# Reworking an antibody Fv against ribosomal protein uL29

The starting design was an antibody Fv modelled on the helices and N-terminal stretch of large ribosomal subunit protein uL29, from unclassified Gammaproteobacteria. All structures and binding outcomes here were computed, and none was measured. Numbering runs sequentially along each chain.

Target: MISSDLIESSEKELQEKIDQLSKELFELRMQKSIGQLGQSHMLKQVKKEIARVKTLINRRKKEEVAS

Starting design: VH: QVQLVQSGAEVKKPGSSVKVSCKASGGIDGLPGISWVRQAPGQGLEWMGWISPPYGITNYAQKFQGRVIITADESSNTAYMELNSLKSEDTAVYYCAKAHELSVSIISGKFNFAIVIWGQGTMVTVSS VL: DIVLTQTPLSLPVSLGDQASISCRSSQSLLDSNGKTYLHWYLQKPGQSPKLLIYKVSKRASGVPDRFSGSGSGTDFTLKISRVEAEDLGVYFCSQSLGGTPVTFGAGTKLELK

Heavy-chain CDR-H3 supplied most of the contacts. Its Ser105 side chain and the backbones of Ile106 and Ile107 hydrogen-bonded to target Glu24, while its Glu101 paired with target Lys17. Residues from both antibody chains gathered around the target's hydrophobic Leu6 and Ile7, and light-chain Lys35 and Lys55 formed salt bridges with target Glu16 and Glu13, respectively.

## 1. Heavy-chain I107H/I117M, light-chain A60L

Ile107 lay against target Glu24, Glu27 and Leu28. Ile117 rested on target Leu6, which Ala60 in CDR-L2 only grazed. Computed binding went down sharply. The variant could not be placed reliably, so its contacts are unknown, though polar histidine may suit the Leu28 patch poorly.

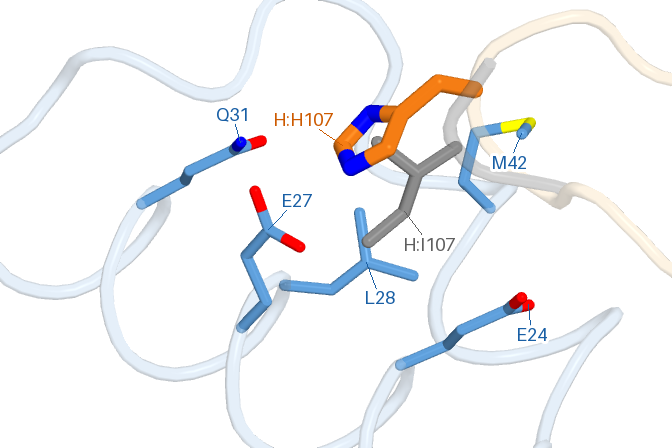
Heavy-chain I107H near target Glu24, Glu27 and Leu28, with the old side chain gray, the new one orange and target residues blue. Only one of the repeated predictions is pictured each time, with dashes for its possible hydrogen bonds; the text follows the consensus of the predictions, so the two can differ.

## 2. Heavy-chain I107L, light-chain A60F

Leucine altered the branching at Ile107, beside target Leu28, and phenylalanine enlarged Ala60, at the edge of target Leu6. This variant was a poorer predicted binder. Both positions stayed hydrophobic, and without a dependable pose the decline went unexplained.

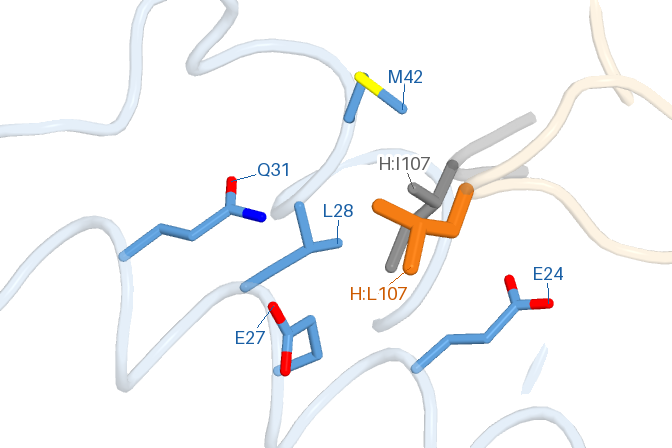
Heavy-chain I107L beside target Glu24, Glu27 and Leu28.

## 3. Heavy-chain Y55F/I107V, light-chain Y54L

Tyr55 in CDR-H2 hydrogen-bonded to target Glu49, Ile107 met target Leu28, and framework Tyr54 leaned on target Ile7. The variant underperformed badly in silico. Its placement was uncertain, but losing a hydroxyl and shrinking two packing residues could each have contributed.

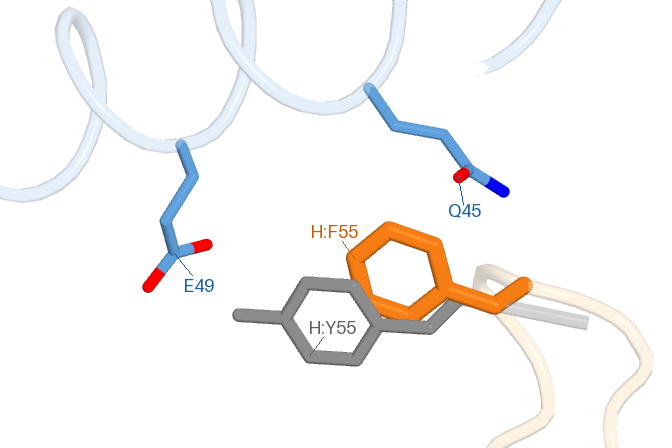
Heavy-chain Y55F, overlaid on the earlier pose, with target Gln45 and Glu49.

## 4. Heavy-chain D29F, light-chain A60F

Asp29 in CDR-H1 had no lasting contact, and Ala60 just brushed target Leu6. With phenylalanine at both, computed binding fell steeply. No trustworthy pose emerged, and the old contacts offered no explanation.

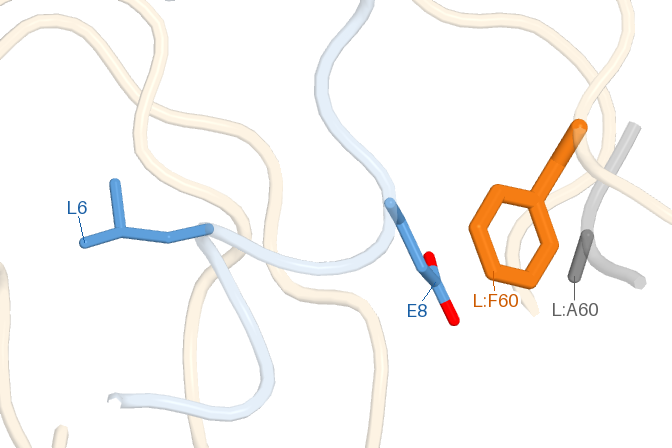
Light-chain A60F near target Leu6 and Glu8.

## 5. Heavy-chain E101F/I107R/F111Y

Glu101 paired with target Lys17 but also sat near the like-charged Glu49. Ile107 covered target Glu24, Glu27 and Leu28, while Phe111 had no regular partner. The result was a much poorer predicted binder with an unresolved pose. Arginine might seem suited to those glutamates, but any benefit may have been outweighed by lost packing or the missing Lys17 bridge.

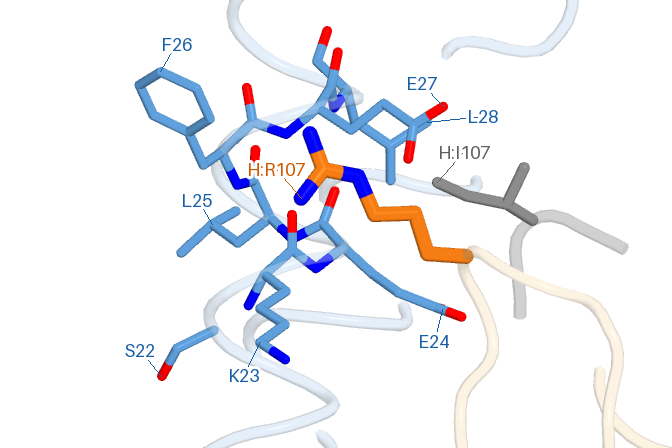
Heavy-chain I107R, overlaid on the earlier pose, along target residues Ser22 to Leu28.

## 6. Heavy-chain E101D/I106K, light-chain Y54A

Glu101 reached target Lys17, Ile106 nestled against target Met42, Gln45 and Val46, and Tyr54 touched target Ile7. Computed binding went down by a wide margin, and no binding mode was convincing. Plausible costs included a shorter acid, a charge on a largely nonpolar patch and a deleted ring.

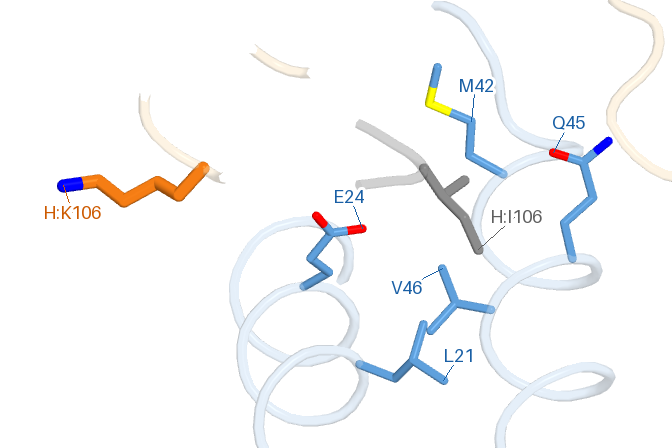
Heavy-chain I106K, overlaid on the earlier pose, among target Leu21, Met42, Gln45 and Val46.

## 7. Heavy-chain I107L/I117L

These CDR-H3 isoleucines contacted target Leu28 and Leu6, respectively. Computed binding was essentially unchanged, and the starting design remained the current lead. In a shifted pose, Leu107 kept the packing but lacked the backbone hydrogen bond to target Glu24. Leu117 retained target Leu6 and added packing and a backbone hydrogen bond with Asp5, so gains and losses may have balanced.

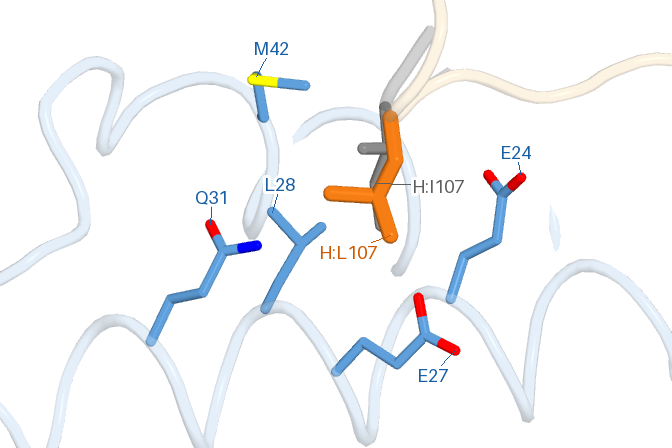
Heavy-chain I107L against target Glu24, Glu27 and Leu28.

## 8. Heavy-chain D29I/S105Q/I107P

Asp29 had no steady partner, whereas Ser105 and the Ile107 backbone both hydrogen-bonded to target Glu24. In silico, the variant underperformed heavily. The model did not settle on a pose. Proline lacks a backbone NH and glutamine is longer than serine, so the hold on Glu24 may have been disrupted.

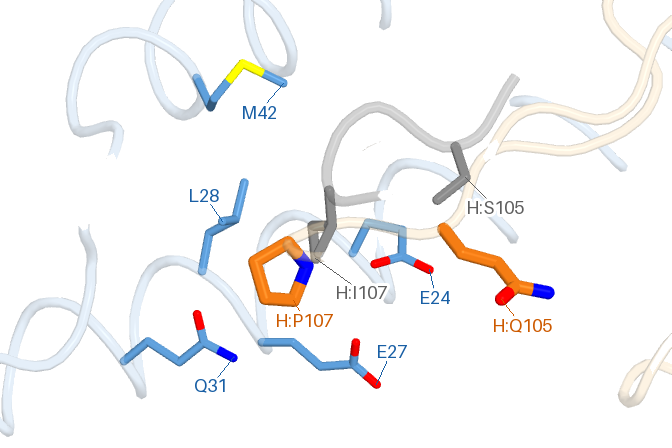
Heavy-chain S105Q/I107P near target Glu24, Glu27 and Leu28.

## 9. Heavy-chain D29N/K98T/L102V

Asp29 made no consistent contact, Lys98 skimmed target Ser3, and Leu102 sat against target Ile7. Computed binding dropped far below that of the current lead. With the pose uncertain, a tentative explanation is that two new β-branched residues reshaped CDR-H3 and loosened the Ile7 packing.

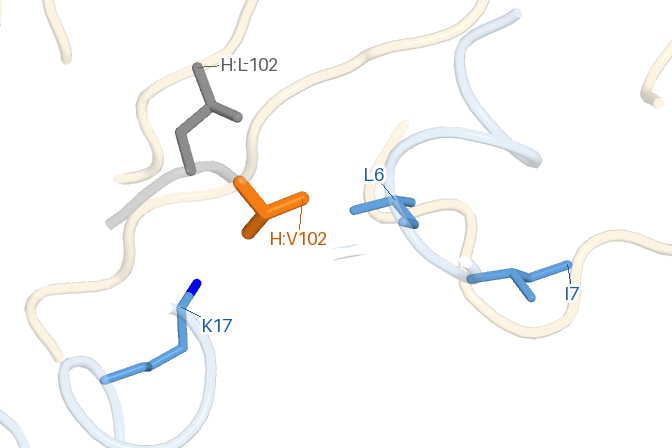
Heavy-chain L102V with target Leu6, Ile7 and Lys17.

## 10. Heavy-chain Y55S/E101Y

Tyr55 packed and hydrogen-bonded with target Glu49, and Glu101 bridged to target Lys17. This was a far poorer predicted binder, lacking any credible placement. Removing the charge near Glu49 apparently could not repay the loss of the salt bridge and the ring at position 55.

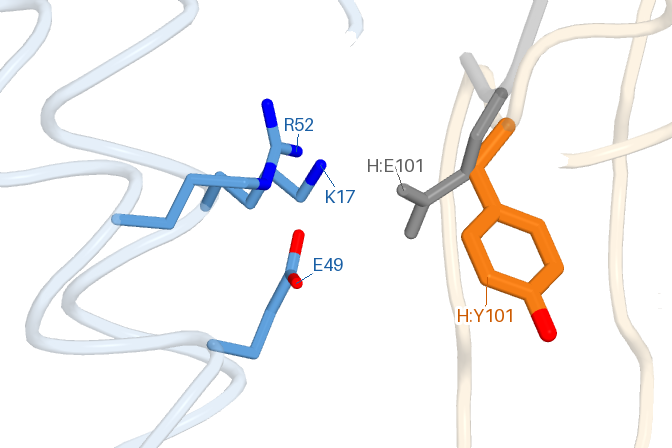
Heavy-chain E101Y, overlaid on the earlier pose, with target Lys17, Glu49 and Arg52.

## 11. Heavy-chain H100K/I107L, light-chain A60F

His100 in CDR-H3 rested on target Ser4 and Ile7, Ile107 lay on the Glu24/Glu27/Leu28 patch, and Ala60 hardly reached target Leu6. Computed binding went up substantially, and the variant became the current lead with all three substitutions.

Lys100 kept Ile7, formed a salt bridge with target Glu13 and hydrogen-bonded to the target's Glu8 backbone. Leu107 preserved the isoleucine's contacts, and Phe60 settled onto Leu6. As the pose shifted, heavy-chain Ile106 traded target Met42 for Leu21, and light-chain Lys35 lost its bridge to target Glu16.

Variant 2 differed only in lacking H100K, so lysine made the difference in this background. Its long chain probably let it pack on Ile7 while delivering a positive charge to Glu13.

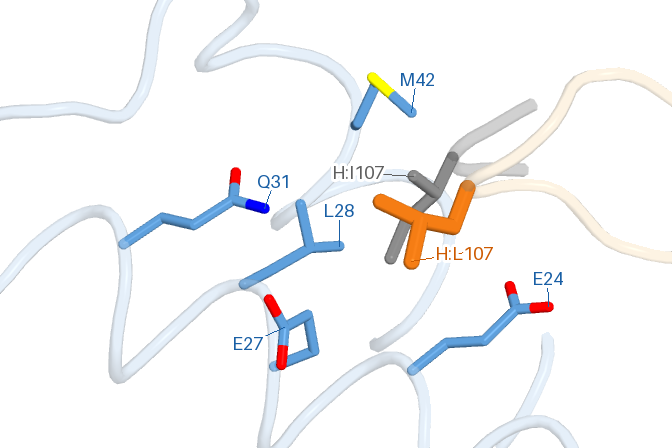
Heavy-chain I107L alongside target Glu24, Glu27 and Leu28.

## 12. Heavy-chain K100Y/E101Q/L107I

Lys100 and Glu101 paired with target Glu13 and Lys17, respectively, while Leu107 contacted the Leu28 patch. The variant greatly underperformed the current lead in silico and could not be positioned with confidence. Isoleucine had already fitted at 107, making the two neutralized charges the likelier cause.

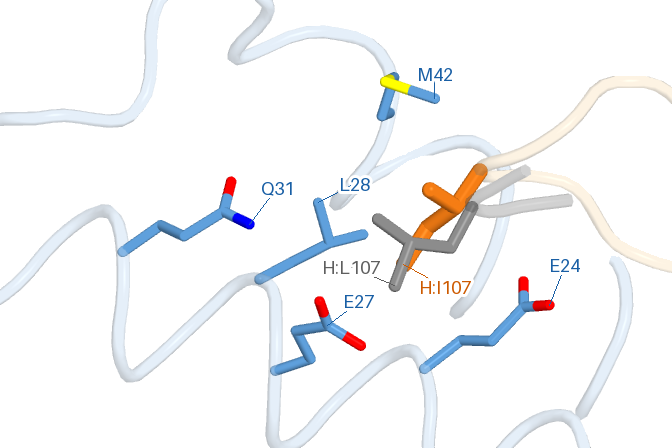
Heavy-chain L107I next to target Glu24, Glu27 and Leu28.

## 13. Heavy-chain G30R/I117L

Gly30 in CDR-H1 had no stable contact, and Ile117 now lay against target Ile2 and Ile7. Computed binding went down markedly. In the altered pose, Arg30 touched target Met1 and approached the like-charged Arg52, Leu117 disengaged, and heavy-chain Lys98 and Lys100 left Ile7. Lys98 gained a bridge to target Glu8, which apparently did not offset the lost packing and an arginine without an acidic partner.

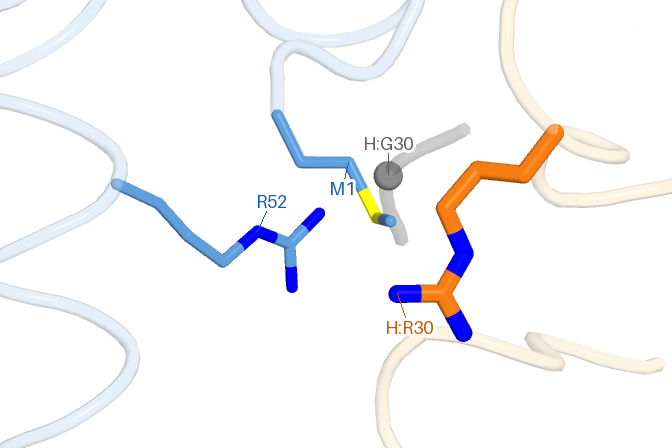
Heavy-chain G30R with target Met1 and Arg52, the old binder overlaid on the new pose.

## 14. Heavy-chain I34M/K100L/E101Q

Ile34 in CDR-H1 had no persistent partner, while Lys100 and Glu101 held target Glu13 and Lys17. A much poorer predicted binder resulted, with no reliable pose. As in variant 12, both salt bridges were ruled out, suggesting that packing at 100 cannot replace the charged pair.

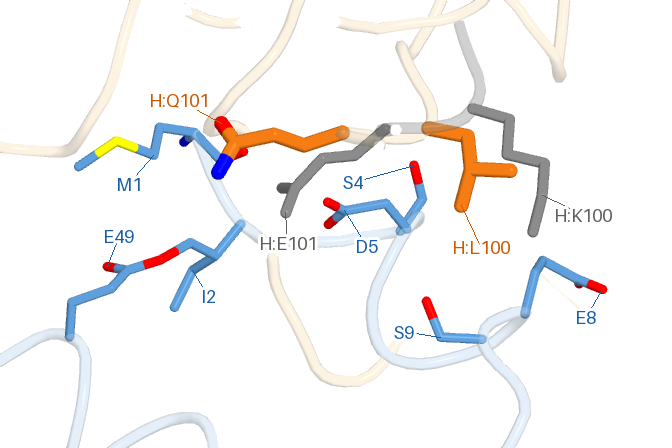
Heavy-chain K100L/E101Q with target residues including Asp5, Glu8 and Glu49.

## 15. Heavy-chain P32A/I117L

Pro32 in CDR-H1 made no steady contact, and Ile117 touched target Ile2 and Ile7. Computed binding fell a long way. Ala32 remained unengaged and Leu117 kept both partners, but heavy-chain Lys100 lost its contacts with target Ile7 and the Glu8 backbone. Either substitution may have disturbed it indirectly.

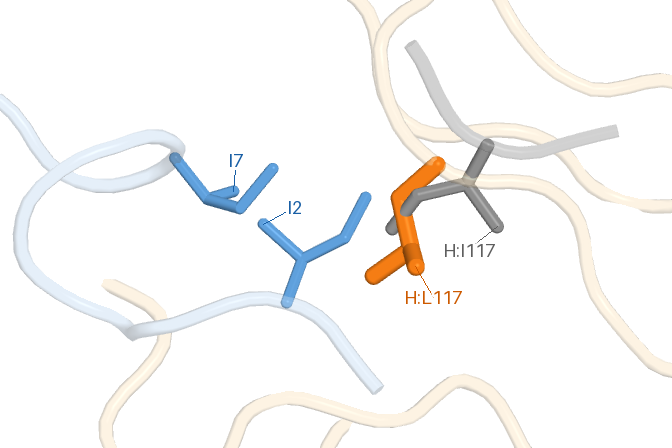
Heavy-chain I117L with target Ile2 and Ile7.

## 16. Heavy-chain I117E, light-chain F60L

Ile117 met target Ile2 and Ile7, and Phe60 covered target Leu6. The variant underperformed in silico. The pose moved, neither new residue held a contact, and heavy-chain Lys100 released the target's Glu8 backbone. Heavy-chain Lys98 and light-chain Lys35 gained bridges to target Asp5 and Glu16, respectively, but these seemingly did not cover the losses.

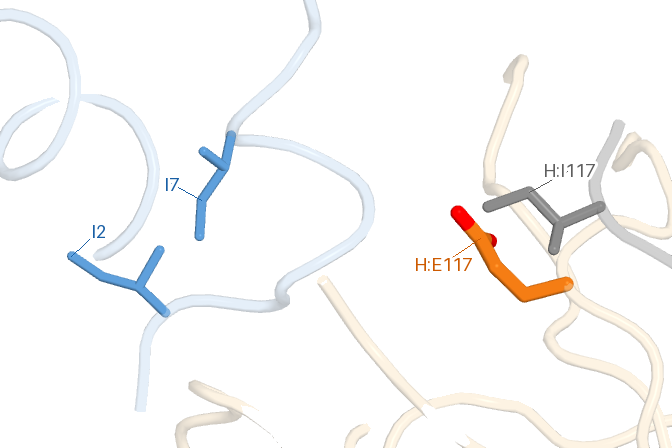
Heavy-chain I117E near target Ile2 and Ile7.

## 17. Heavy-chain G30R, light-chain S61H

Gly30 lacked a steady partner, and Ser61 in CDR-L2 rested on target Leu6. This variant was a better predicted binder and became the current lead with both substitutions.

The pose shifted, and His61 made no lasting contact. Arg30 bridged to target Asp5 and Glu49, despite lying near the positive Lys17 and Arg52. Heavy-chain Asp29 paired with Arg52 and Lys98 with target Glu8, although Lys98 and Lys100 left target Ile7. Unlike in variant 13, the arginine found acidic partners, which may explain the gain. Neither substitution was tested alone.

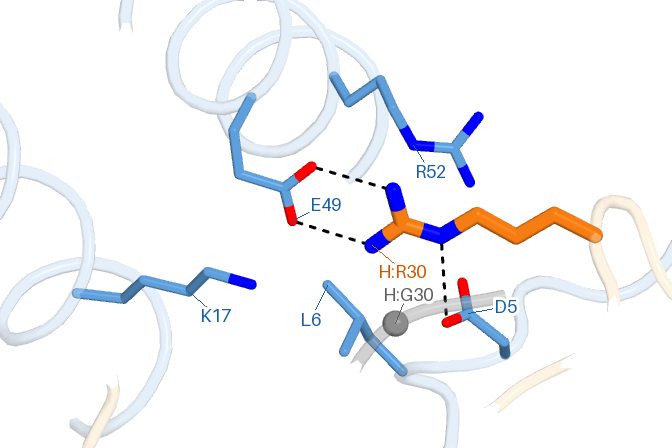
Heavy-chain G30R with target Asp5, Lys17, Glu49 and Arg52, the old binder overlaid on the new pose.

## The overall best design

Variant 17 carried heavy-chain G30R/H100K/I107L and light-chain A60F/S61H. It was a far better predicted binder than the start, with a moderately confident interface.

Final design: VH: QVQLVQSGAEVKKPGSSVKVSCKASGGIDRLPGISWVRQAPGQGLEWMGWISPPYGITNYAQKFQGRVIITADESSNTAYMELNSLKSEDTAVYYCAKAKELSVSILSGKFNFAIVIWGQGTMVTVSS VL: DIVLTQTPLSLPVSLGDQASISCRSSQSLLDSNGKTYLHWYLQKPGQSPKLLIYKVSKRFHGVPDRFSGSGSGTDFTLKISRVEAEDLGVYFCSQSLGGTPVTFGAGTKLELK

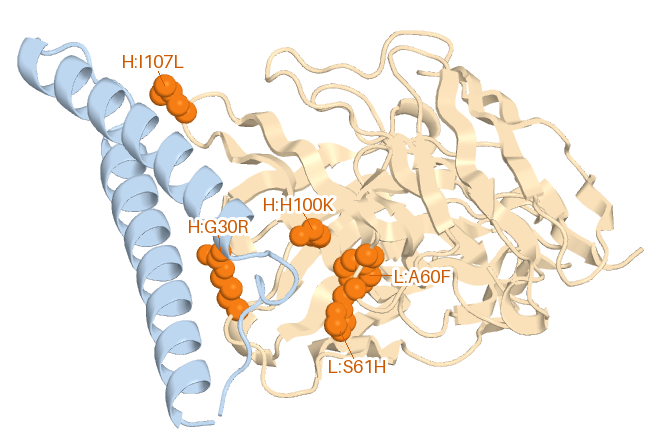
The final complex, with the target pale blue, the binder pale orange and side chains differing from the start as orange spheres.

## What this target wants from a binder

The predictions favor complementary charges in CDR-H3: heavy-chain Lys100 for target Glu13, the best-supported gain, and Glu101 for target Lys17. Further along the loop, they favor heavy-chain Ser105 and the backbone at 106 and 107 hydrogen-bonding to target Glu24. The side chains there should be aliphatic, with Ile106 against target Leu21 and Val46, and leucine or isoleucine at 107 against target Leu28.

Around target Glu49, the models support heavy-chain Tyr55 and, when it can reach both Asp5 and Glu49, Arg30, with Asp29 facing target Arg52. The target's N-terminal contacts varied with the pose, so light-chain Phe60, which ended against Glu8, is a less certain preference.

The predictions argue against neutralizing heavy-chain 100 and 101, putting charge or proline at 106 or 107, dropping the tyrosine at 55, or replacing Ile117 once Lys100 is present. These substitutions all came in combinations, so their individual costs remain inferences.